# Editing a nanobody against a Nitrospinaceae SmpA/OmlA domain protein

The target is a lipoprotein SmpA/OmlA domain-containing protein from Nitrospinaceae.

Target sequence: MTIKGFNIAGVLFLFFLSGCGTVGQNFDSSQVNSIQSNVTNQTEILDKFGPPYKEGIENGQVMWTYQFDQWNALGPAKSKDMVILFDEKNVVRAYRYTTSEPE

Starting nanobody, numbered sequentially: EVKLVESGGGLVQPGGSLRLSCAASGSVHTLQAMGWYRQTPGKQRDLVADITRGGNPRYGDSVKGRFTISRDNTKNTVYLQMNSLKPEDTAVYYCYGLDIFFVEYWGQGTQVTVSS

In silico complex, binder last:
């Protein structure tokens, strides 16, 4: 009677060692420099980058977050995120772009 | 920490002009925008104008065409040229700054009074 001892699942442990994964959705970060605070509107942001990963409120104003994180087992994780604050007329009031890579 | 100091307020007749200045000090490299809000007693602060580090201005509807905002990045100073002043422009004018972490900074205010 050997039914119990055969399927010790080592396969689950190997998935943790692969080290490949993403969070969020990639967005075209080459267009970040085209954002002009006090000029670019929310529709233009949607056209450039697509829907945000998260929508929130900061200081009573609509805030959009774009996030893309990527892990790999052989090198440093890559991450980029952008936070956009809109005014009451849905125009970009301020934004911040952060990346793990230069430029 | 950013500190904002306003100057240039005062009493002026209707149709007159004033120029406000606001000098920023401290961690000024973190500021994305500077500008002005105003408040009358019993009301919320209303946008008058702001300007980004890149020079893009924004104006409140009631001041478009009469007020001009400008920024001197080498002096970390913003200026508000107020022309064709009306009694309804009477308020306390607060310098305002917004940093890259969306933290808001406020000056202590300067009184502008437009009256005969």
């Amino acid at each position: 009677m050997t039914i119990k001892g055969f399927n010790i699942a080592g396969v689950l442990f190997l998935f943790f060692l692969s080290g490949c994964g993403t969070v969020g959705q990639n967005f075209d970060s080459s267009q970040v420099n085209s954002i002009q605070s006090n000029v670019t509107n929310q529709t233009e942001i949607l056209d450039k980058f697509g829907p945000p990963y998260k929508e929130g409120i900061e200081n009573g104003q609509v805030m959009w977050t774009y996030q893309f994180d990527q892990w790999n087992a052989l090198g440093p994780a890559k991450s980029k995120d952008m936070v956009i604050l809109f005014d009451e007329k849905n125009v970009v009031r301020a934004y911040r772009y952060t990346t793990s890579e230069p430029e | 920490e950013v500190k904002l100091v306003e100057s240039g307020g005062g009493l002026v007749q209707p149709g007159g002009s004033l120029r406000l200045s606001c000098a920023a000090s401290g961690s000024v490299h973190t500021l994305q925008a500077m500008g002005w809000y105003r408040q009358t007693p019993g009301k919320q602060r209303d946008l008058v104008a702001d300007i980004t580090r890149g020079g893009n201005p924004r104006y409140g509807d009631s001041v478009k065409g009469r007020f001009t905002i400008s920024r001197d990045n080498t002096k970390n100073t913003v200026y508000l040229q107020m022309n064709s002043l009306k009694p309804e422009d009477t308020a306390v004018y607060y310098c305002y700054g917004l940093d890259i972490f969306f933290v808001e900074y406020w000056g202590q205010g300067t009184q502008v009074t437009v009256s005969s």

All structures and binding changes here are computed predictions, not measurements.

## p.Gln32Leu and p.Thr52Asn

The likely effect of p.Gln32Leu with p.Thr52Asn is that binding gets neither stronger nor weaker. In CDR1, Leu32 rests against target Ala94 but cannot make Gln32's hydrogen bond to the target's Tyr95 backbone. In CDR2, Asn52 gives up threonine's contact with target Asn38 and gains a backbone hydrogen bond with target Ser37. These exchanges may offset each other, and the starting design remains the template.

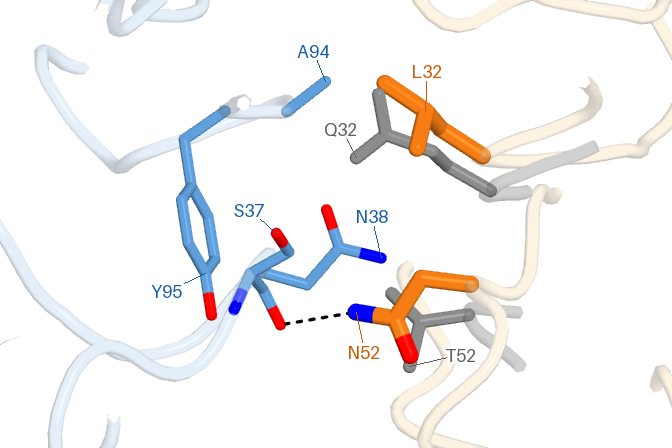
The p.Thr52Asn and p.Gln32Leu edits, with old side chains gray, new ones orange, and target Ser37, Asn38, Ala94 and Tyr95 blue. Dashes in these pictures mark polar contacts in a single prediction; the description keeps to bonds found in a majority of the models.

## p.Arg58Lys and p.Glu104Thr

Relative to the template, p.Arg58Lys with p.Glu104Thr seems, in the model, to leave complex formation unaffected. Lys58 in CDR2 keeps arginine's salt bridge to target Asp87 and adds one to Glu88. In CDR3, Thr104 loses glutamate's bridge to target Arg93, while binder Phe102 loses touch with target Asn59 and Met63. Gains and losses may balance; neither edit is kept.

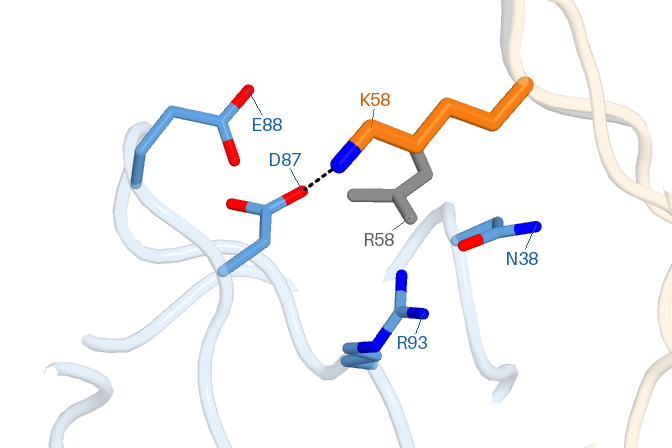
The p.Arg58Lys edit with target Asn38, Asp87, Glu88 and Arg93.

## p.Thr52Asn and p.Leu98Asp

With p.Thr52Asn and p.Leu98Asp, the binder is expected to fall far short of the template. The candidate cannot be placed reliably on the target and is dropped. Because Asn52 is tolerated in the first candidate, suspicion falls on Asp98, which substitutes a short, charged group for the CDR3 leucine lying against target Arg93.

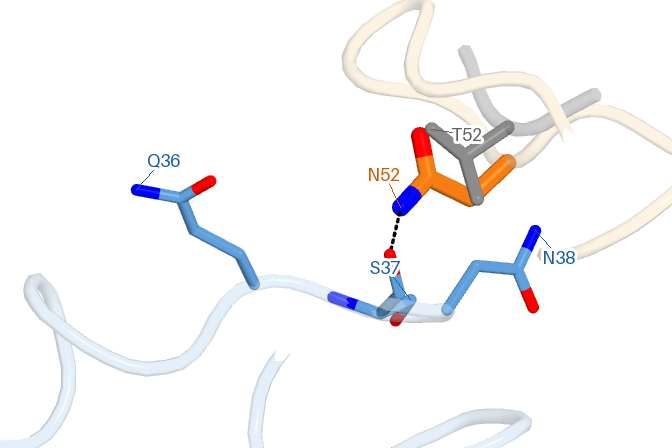
The p.Thr52Asn edit with target Gln36, Ser37 and Asn38.

## p.Ile51Arg and p.Asn56Met

After p.Ile51Arg and p.Asn56Met, the modelled binder holds the target much more loosely than the template does. Its position is uncertain, and both CDR2 edits are discarded. Methionine lacks the amide with which binder Asn56 can hydrogen-bond to the target's Ser37 backbone. Binder Ile51 has no steady target contact, but a charge there might disturb the nanobody's fold.

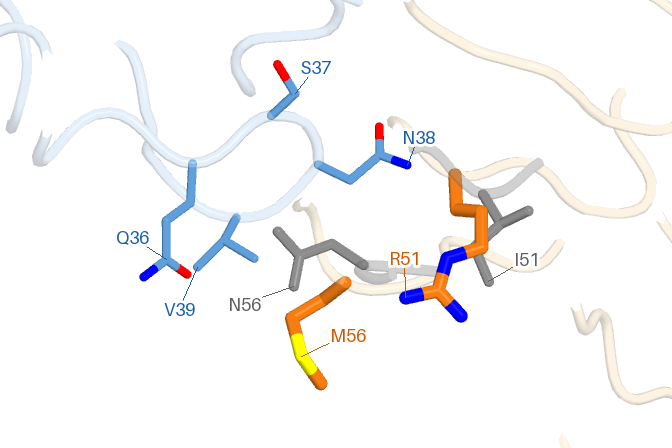
The p.Asn56Met and p.Ile51Arg edits, overlaid on the earlier pose, with target Gln36, Ser37, Asn38 and Val39.

## p.Thr52Ser and p.Glu104Trp

According to the prediction, the candidate with p.Thr52Ser and p.Glu104Trp binds worse than the template. No dependable pose emerges, and the template stands. Serine offers less surface to target Ser37 and Asn38, and tryptophan cannot form a salt bridge with target Arg93. The earlier Thr104 candidate tolerates losing that bridge, so tryptophan's bulk or the smaller residue 52 may matter more.

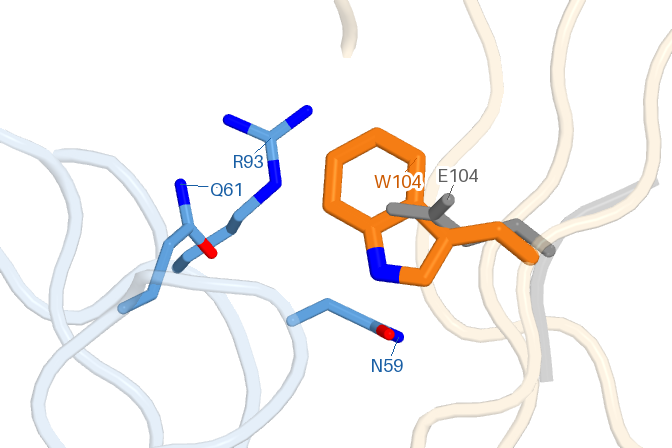
The p.Glu104Trp edit with target Asn59, Gln61 and Arg93.

## p.Asp50Ser and p.Arg58Glu

The predicted outcome of p.Asp50Ser with p.Arg58Glu is a large loss of binding. The candidate has no trustworthy pose and is set aside. In the template's CDR2, Asp50 hydrogen-bonds to target Asn38, and Arg58 pairs with target Asp87. Serine may be too short for the first role, while glutamate would face like charges at target Asp87 and Glu88.

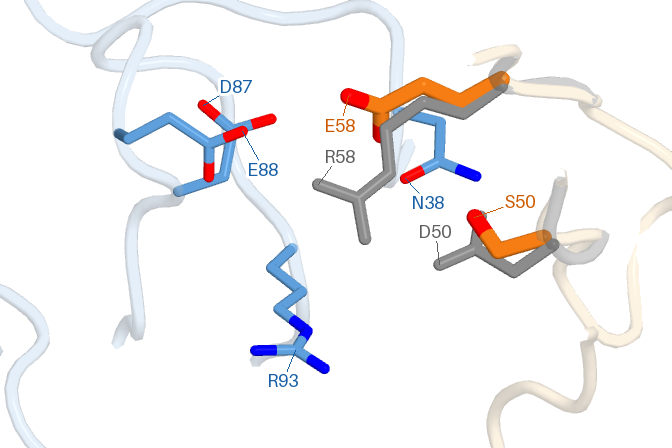
The p.Arg58Glu and p.Asp50Ser edits, overlaid on the earlier pose, with target Asn38, Asp87, Glu88 and Arg93.

## p.Val28Ile and p.Ile100Asn

The expected effect of p.Val28Ile with p.Ile100Asn is stronger binding. CDR1 residue 28 has no steady target contact before or after. In CDR3, Ile100 makes a backbone hydrogen bond to target Arg96, which Asn100 only grazes, while binder Gln32 gains contact with target Ala94. These small shifts do not clearly explain the gain. This candidate becomes the template.

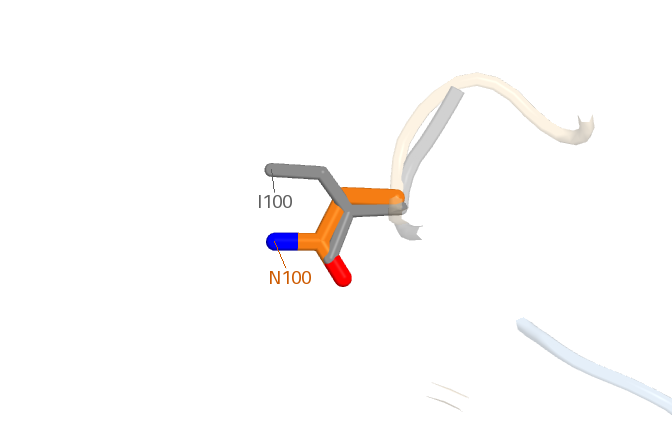
The p.Ile100Asn edit, with no target residue near enough to draw.

## p.Asn56His and p.Phe102Leu

Compared with the new template, p.Asn56His with p.Phe102Leu is predicted to strongly disfavor complex formation. His56 keeps its backbone hydrogen bond to target Asn38 and touches target Gln36 and Val39, but loses the bond to Ser37. Leu102 retains phenylalanine's contacts with target Val83, Leu85, Ala94 and Tyr95 and adds Arg96, yet loses Glu58, Met63 and the hydrogen bond to Asn59. Leucine may underfill this largely hydrophobic patch. Neither edit is retained.

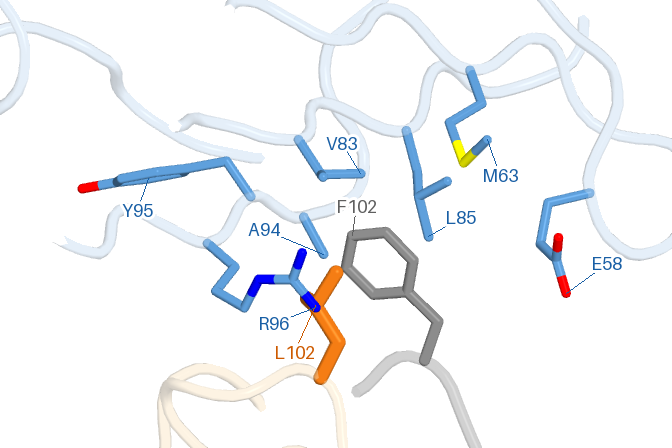
The p.Phe102Leu edit with target Glu58, Met63, Val83, Leu85, Ala94, Tyr95 and Arg96.

## p.Pro57Ile and p.Phe102Asp

Carrying p.Pro57Ile and p.Phe102Asp, the binder is predicted to underperform the template by a wide margin. Its placement is unresolved, and the template is unchanged. Aspartate would bring a charge into the target's hydrophobic patch, near acidic Glu58, a plausible penalty. Binder Pro57 only brushes target Asn38, although its rigidity may help shape CDR2.

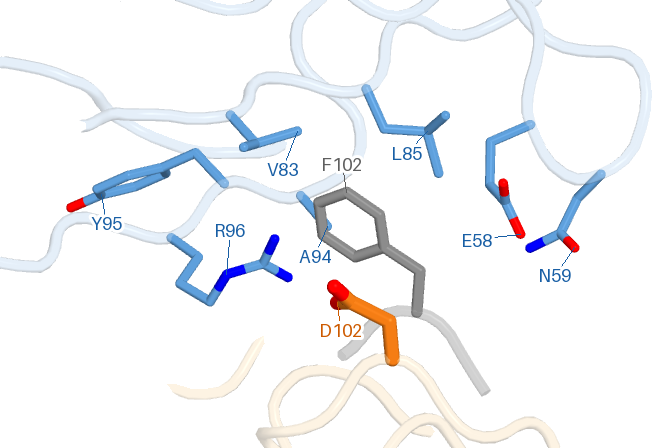
The p.Phe102Asp edit, overlaid on the earlier pose, with target Glu58, Val83, Leu85, Ala94 and Tyr95.

## p.Ala33Gly and p.Asp50Glu

After p.Ala33Gly and p.Asp50Glu, the computed grip on the target is far looser than the template's. The candidate lacks a reliable pose and is not kept. In this template, binder Asp50 engages both Asn38 and Arg93 of the target; glutamate preserves the charge but may be too long. Binder Ala33 makes no steady target contact, though glycine could loosen CDR1.

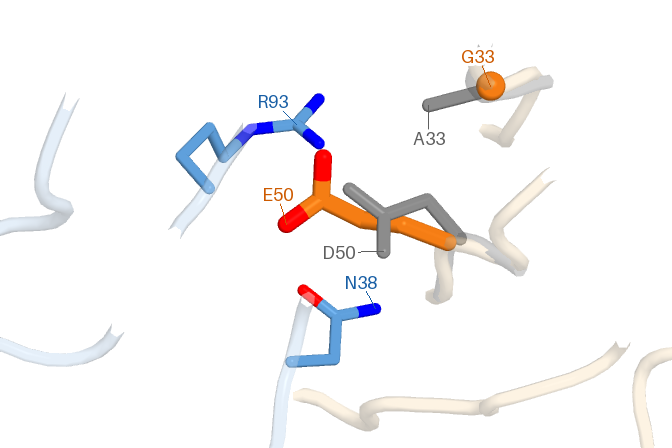
The p.Asp50Glu and p.Ala33Gly edits, overlaid on the earlier pose, with target Asn38 and Arg93.

## p.Arg53Ser and p.Phe101Trp

The prediction has the candidate with p.Arg53Ser and p.Phe101Trp binding better than the template. CDR2 residue 53 makes no lasting target contact in either form. In CDR3, Trp101 lies against target Arg96, which phenylalanine hardly reaches. A broad indole ring suits an arginine partner and may account for the gain, although the edits are not tested separately. Both enter the template.

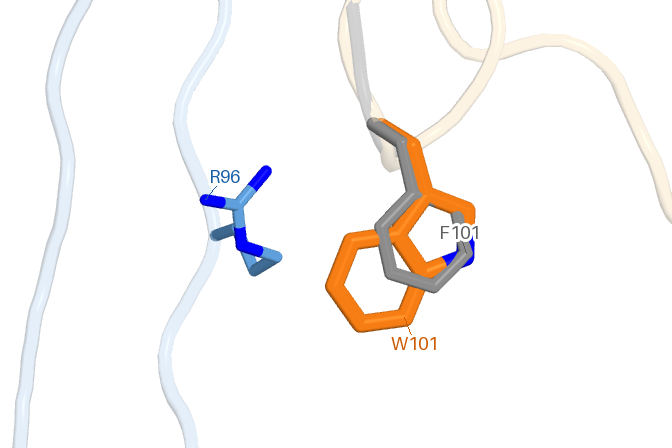
The p.Phe101Trp edit with target Arg96.

## p.Tyr96Trp and p.Leu98Glu

The computed result of p.Tyr96Trp with p.Leu98Glu is a steep loss of binding. In CDR3, Trp96 loses tyrosine's hydrogen bond to target Arg93, while Glu98 replaces leucine's light contacts with a salt bridge to that arginine. Binder Gln32 also loses its hold on target Ala94 and Tyr95. The new bridge apparently cannot compensate, and the edits are dropped.

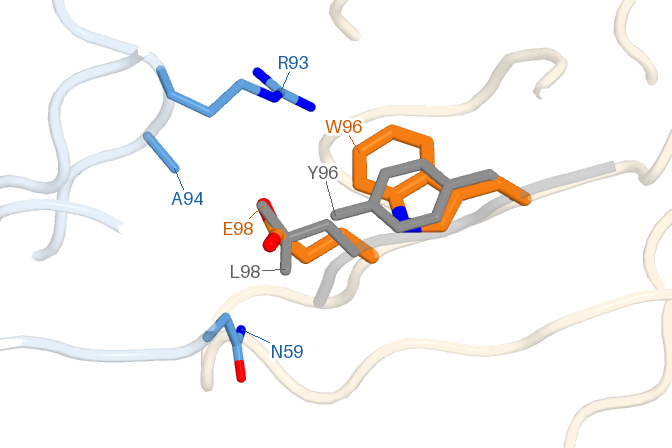
The p.Leu98Glu and p.Tyr96Trp edits with target Asn59, Arg93 and Ala94.

## p.Met34Val and p.Ser53Thr

With p.Met34Val and p.Ser53Thr, predicted binding gets neither stronger nor weaker. Neither CDR1 residue 34 nor CDR2 residue 53 steadily touches the target before or after, consistent with the neutral result. The template stays as it is.

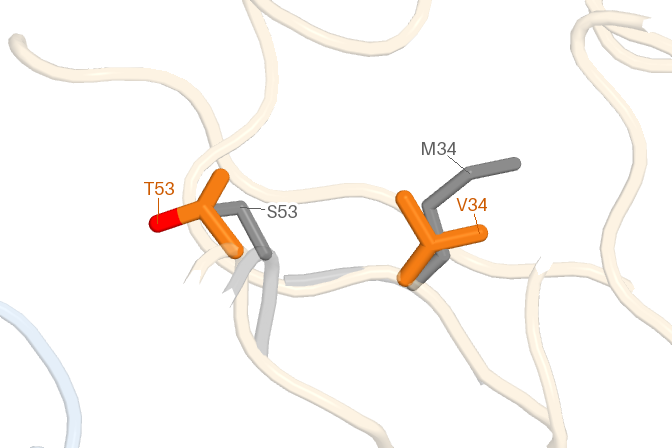
The p.Met34Val and p.Ser53Thr edits, with no target residue within drawing range.

## p.Asp50Tyr and p.Phe102Ala

Relative to the template, p.Asp50Tyr with p.Phe102Ala appears in the model to greatly hinder complex formation. No credible binding position is found, and the candidate is discarded. Tyrosine puts a bulky ring where aspartate hydrogen-bonds to target Asn38, and alanine would leave target Val83, Leu85 and Ala94 largely uncovered. Either could explain the loss.

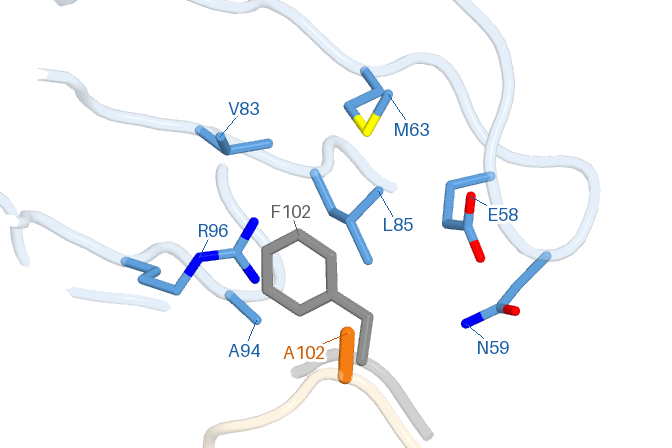
The p.Phe102Ala edit, overlaid on the earlier pose, with target Glu58, Met63, Val83, Leu85 and Ala94.

## p.Asn56Tyr and p.Phe102Leu

As long as p.Asn56Tyr and p.Phe102Leu are included, the binder is expected to trail the template badly. Tyr56, like histidine, loses the hydrogen bond to target Ser37. Leu102 again misses target Glu58 and Asn59. Binder Asn100, which hydrogen-bonds to target Arg96 in this template, lets go, as does Trp101, and binder Glu104 leaves target Asn59. This suggests a wider displacement of CDR3. Neither edit is adopted.

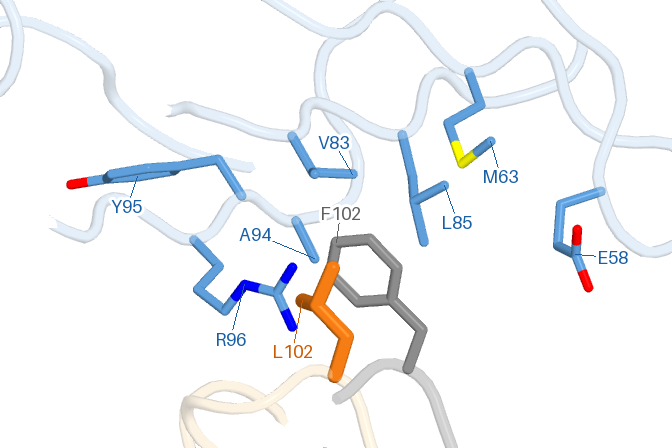
The p.Phe102Leu edit with target Glu58, Val83, Leu85, Ala94, Tyr95 and Arg96.

## p.Thr30Asp and p.Tyr96Gln

After p.Thr30Asp and p.Tyr96Gln, the binder is predicted to hold the target more tightly than the template does. Gln96, unlike the earlier tryptophan, preserves the hydrogen bond to target Arg93, using a smaller, flexible side chain. CDR1 residue 30 has no steady target contact either way. The contacts leave the gain unexplained, and both edits are carried forward.

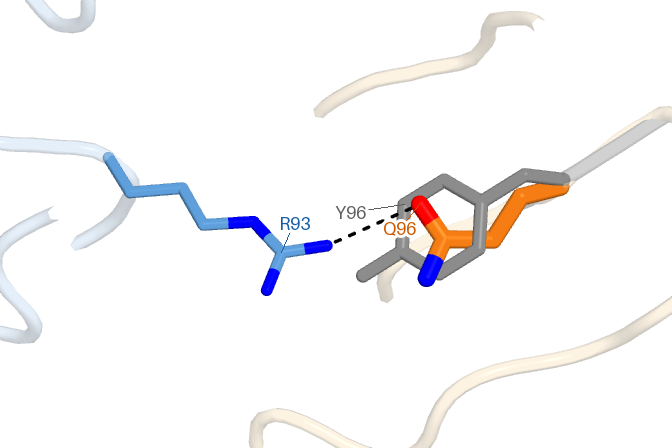
The p.Tyr96Gln edit with target Arg93.

## What the predictions favor

The best design combines p.Val28Ile, p.Thr30Asp, p.Arg53Ser, p.Tyr96Gln, p.Ile100Asn and p.Phe101Trp. It has a confidently modelled interface and is predicted to bind far better than the starting nanobody.

Final sequence: EVKLVESGGGLVQPGGSLRLSCAASGSIHDLQAMGWYRQTPGKQRDLVADITSGGNPRYGDSVKGRFTISRDNTKNTVYLQMNSLKPEDTAVYYCQGLDNWFVEYWGQGTQVTVSS

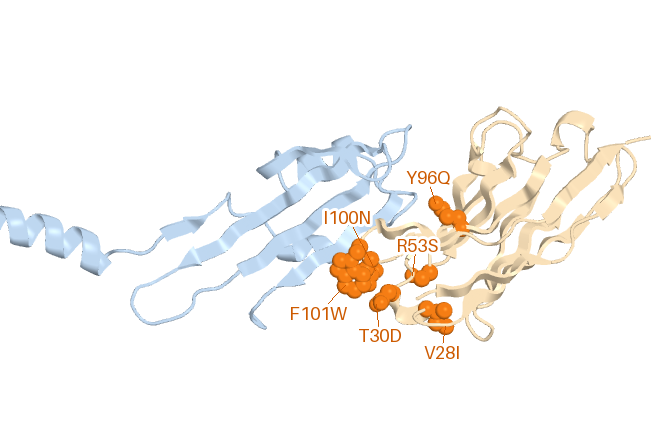
The whole final complex, with the target pale blue, the binder pale orange and side chains that differ from the start as orange spheres.

Because every edit comes paired, single-position preferences are inferences. The predictions favor a large aromatic side chain at binder position 102, where phenylalanine covers the target's strand residues Met63, Val83, Leu85, Ala94 and Tyr95. Tryptophan at binder position 101 may also help, although its contact with target Arg96 is not evident in the final model.

Target Arg93 appears to suit a mixed surround: hydrogen bonds from binder Gln96 and framework Tyr37, nonpolar contact from Leu98, and a seemingly dispensable salt bridge from Glu104. The target's Ser37–Val39 loop favors compact polar partners, binder Asp50 and Asn56. The target's Asp87–Lys89 loop is met by complementary charges, arginine or lysine at binder position 58 and framework Asp61.

The changes to avoid are those accompanying large predicted losses, chiefly smaller or charged residues at binder position 102, acids at 58 or 98, tryptophan at 96, and replacement of Asp50 or Asn56.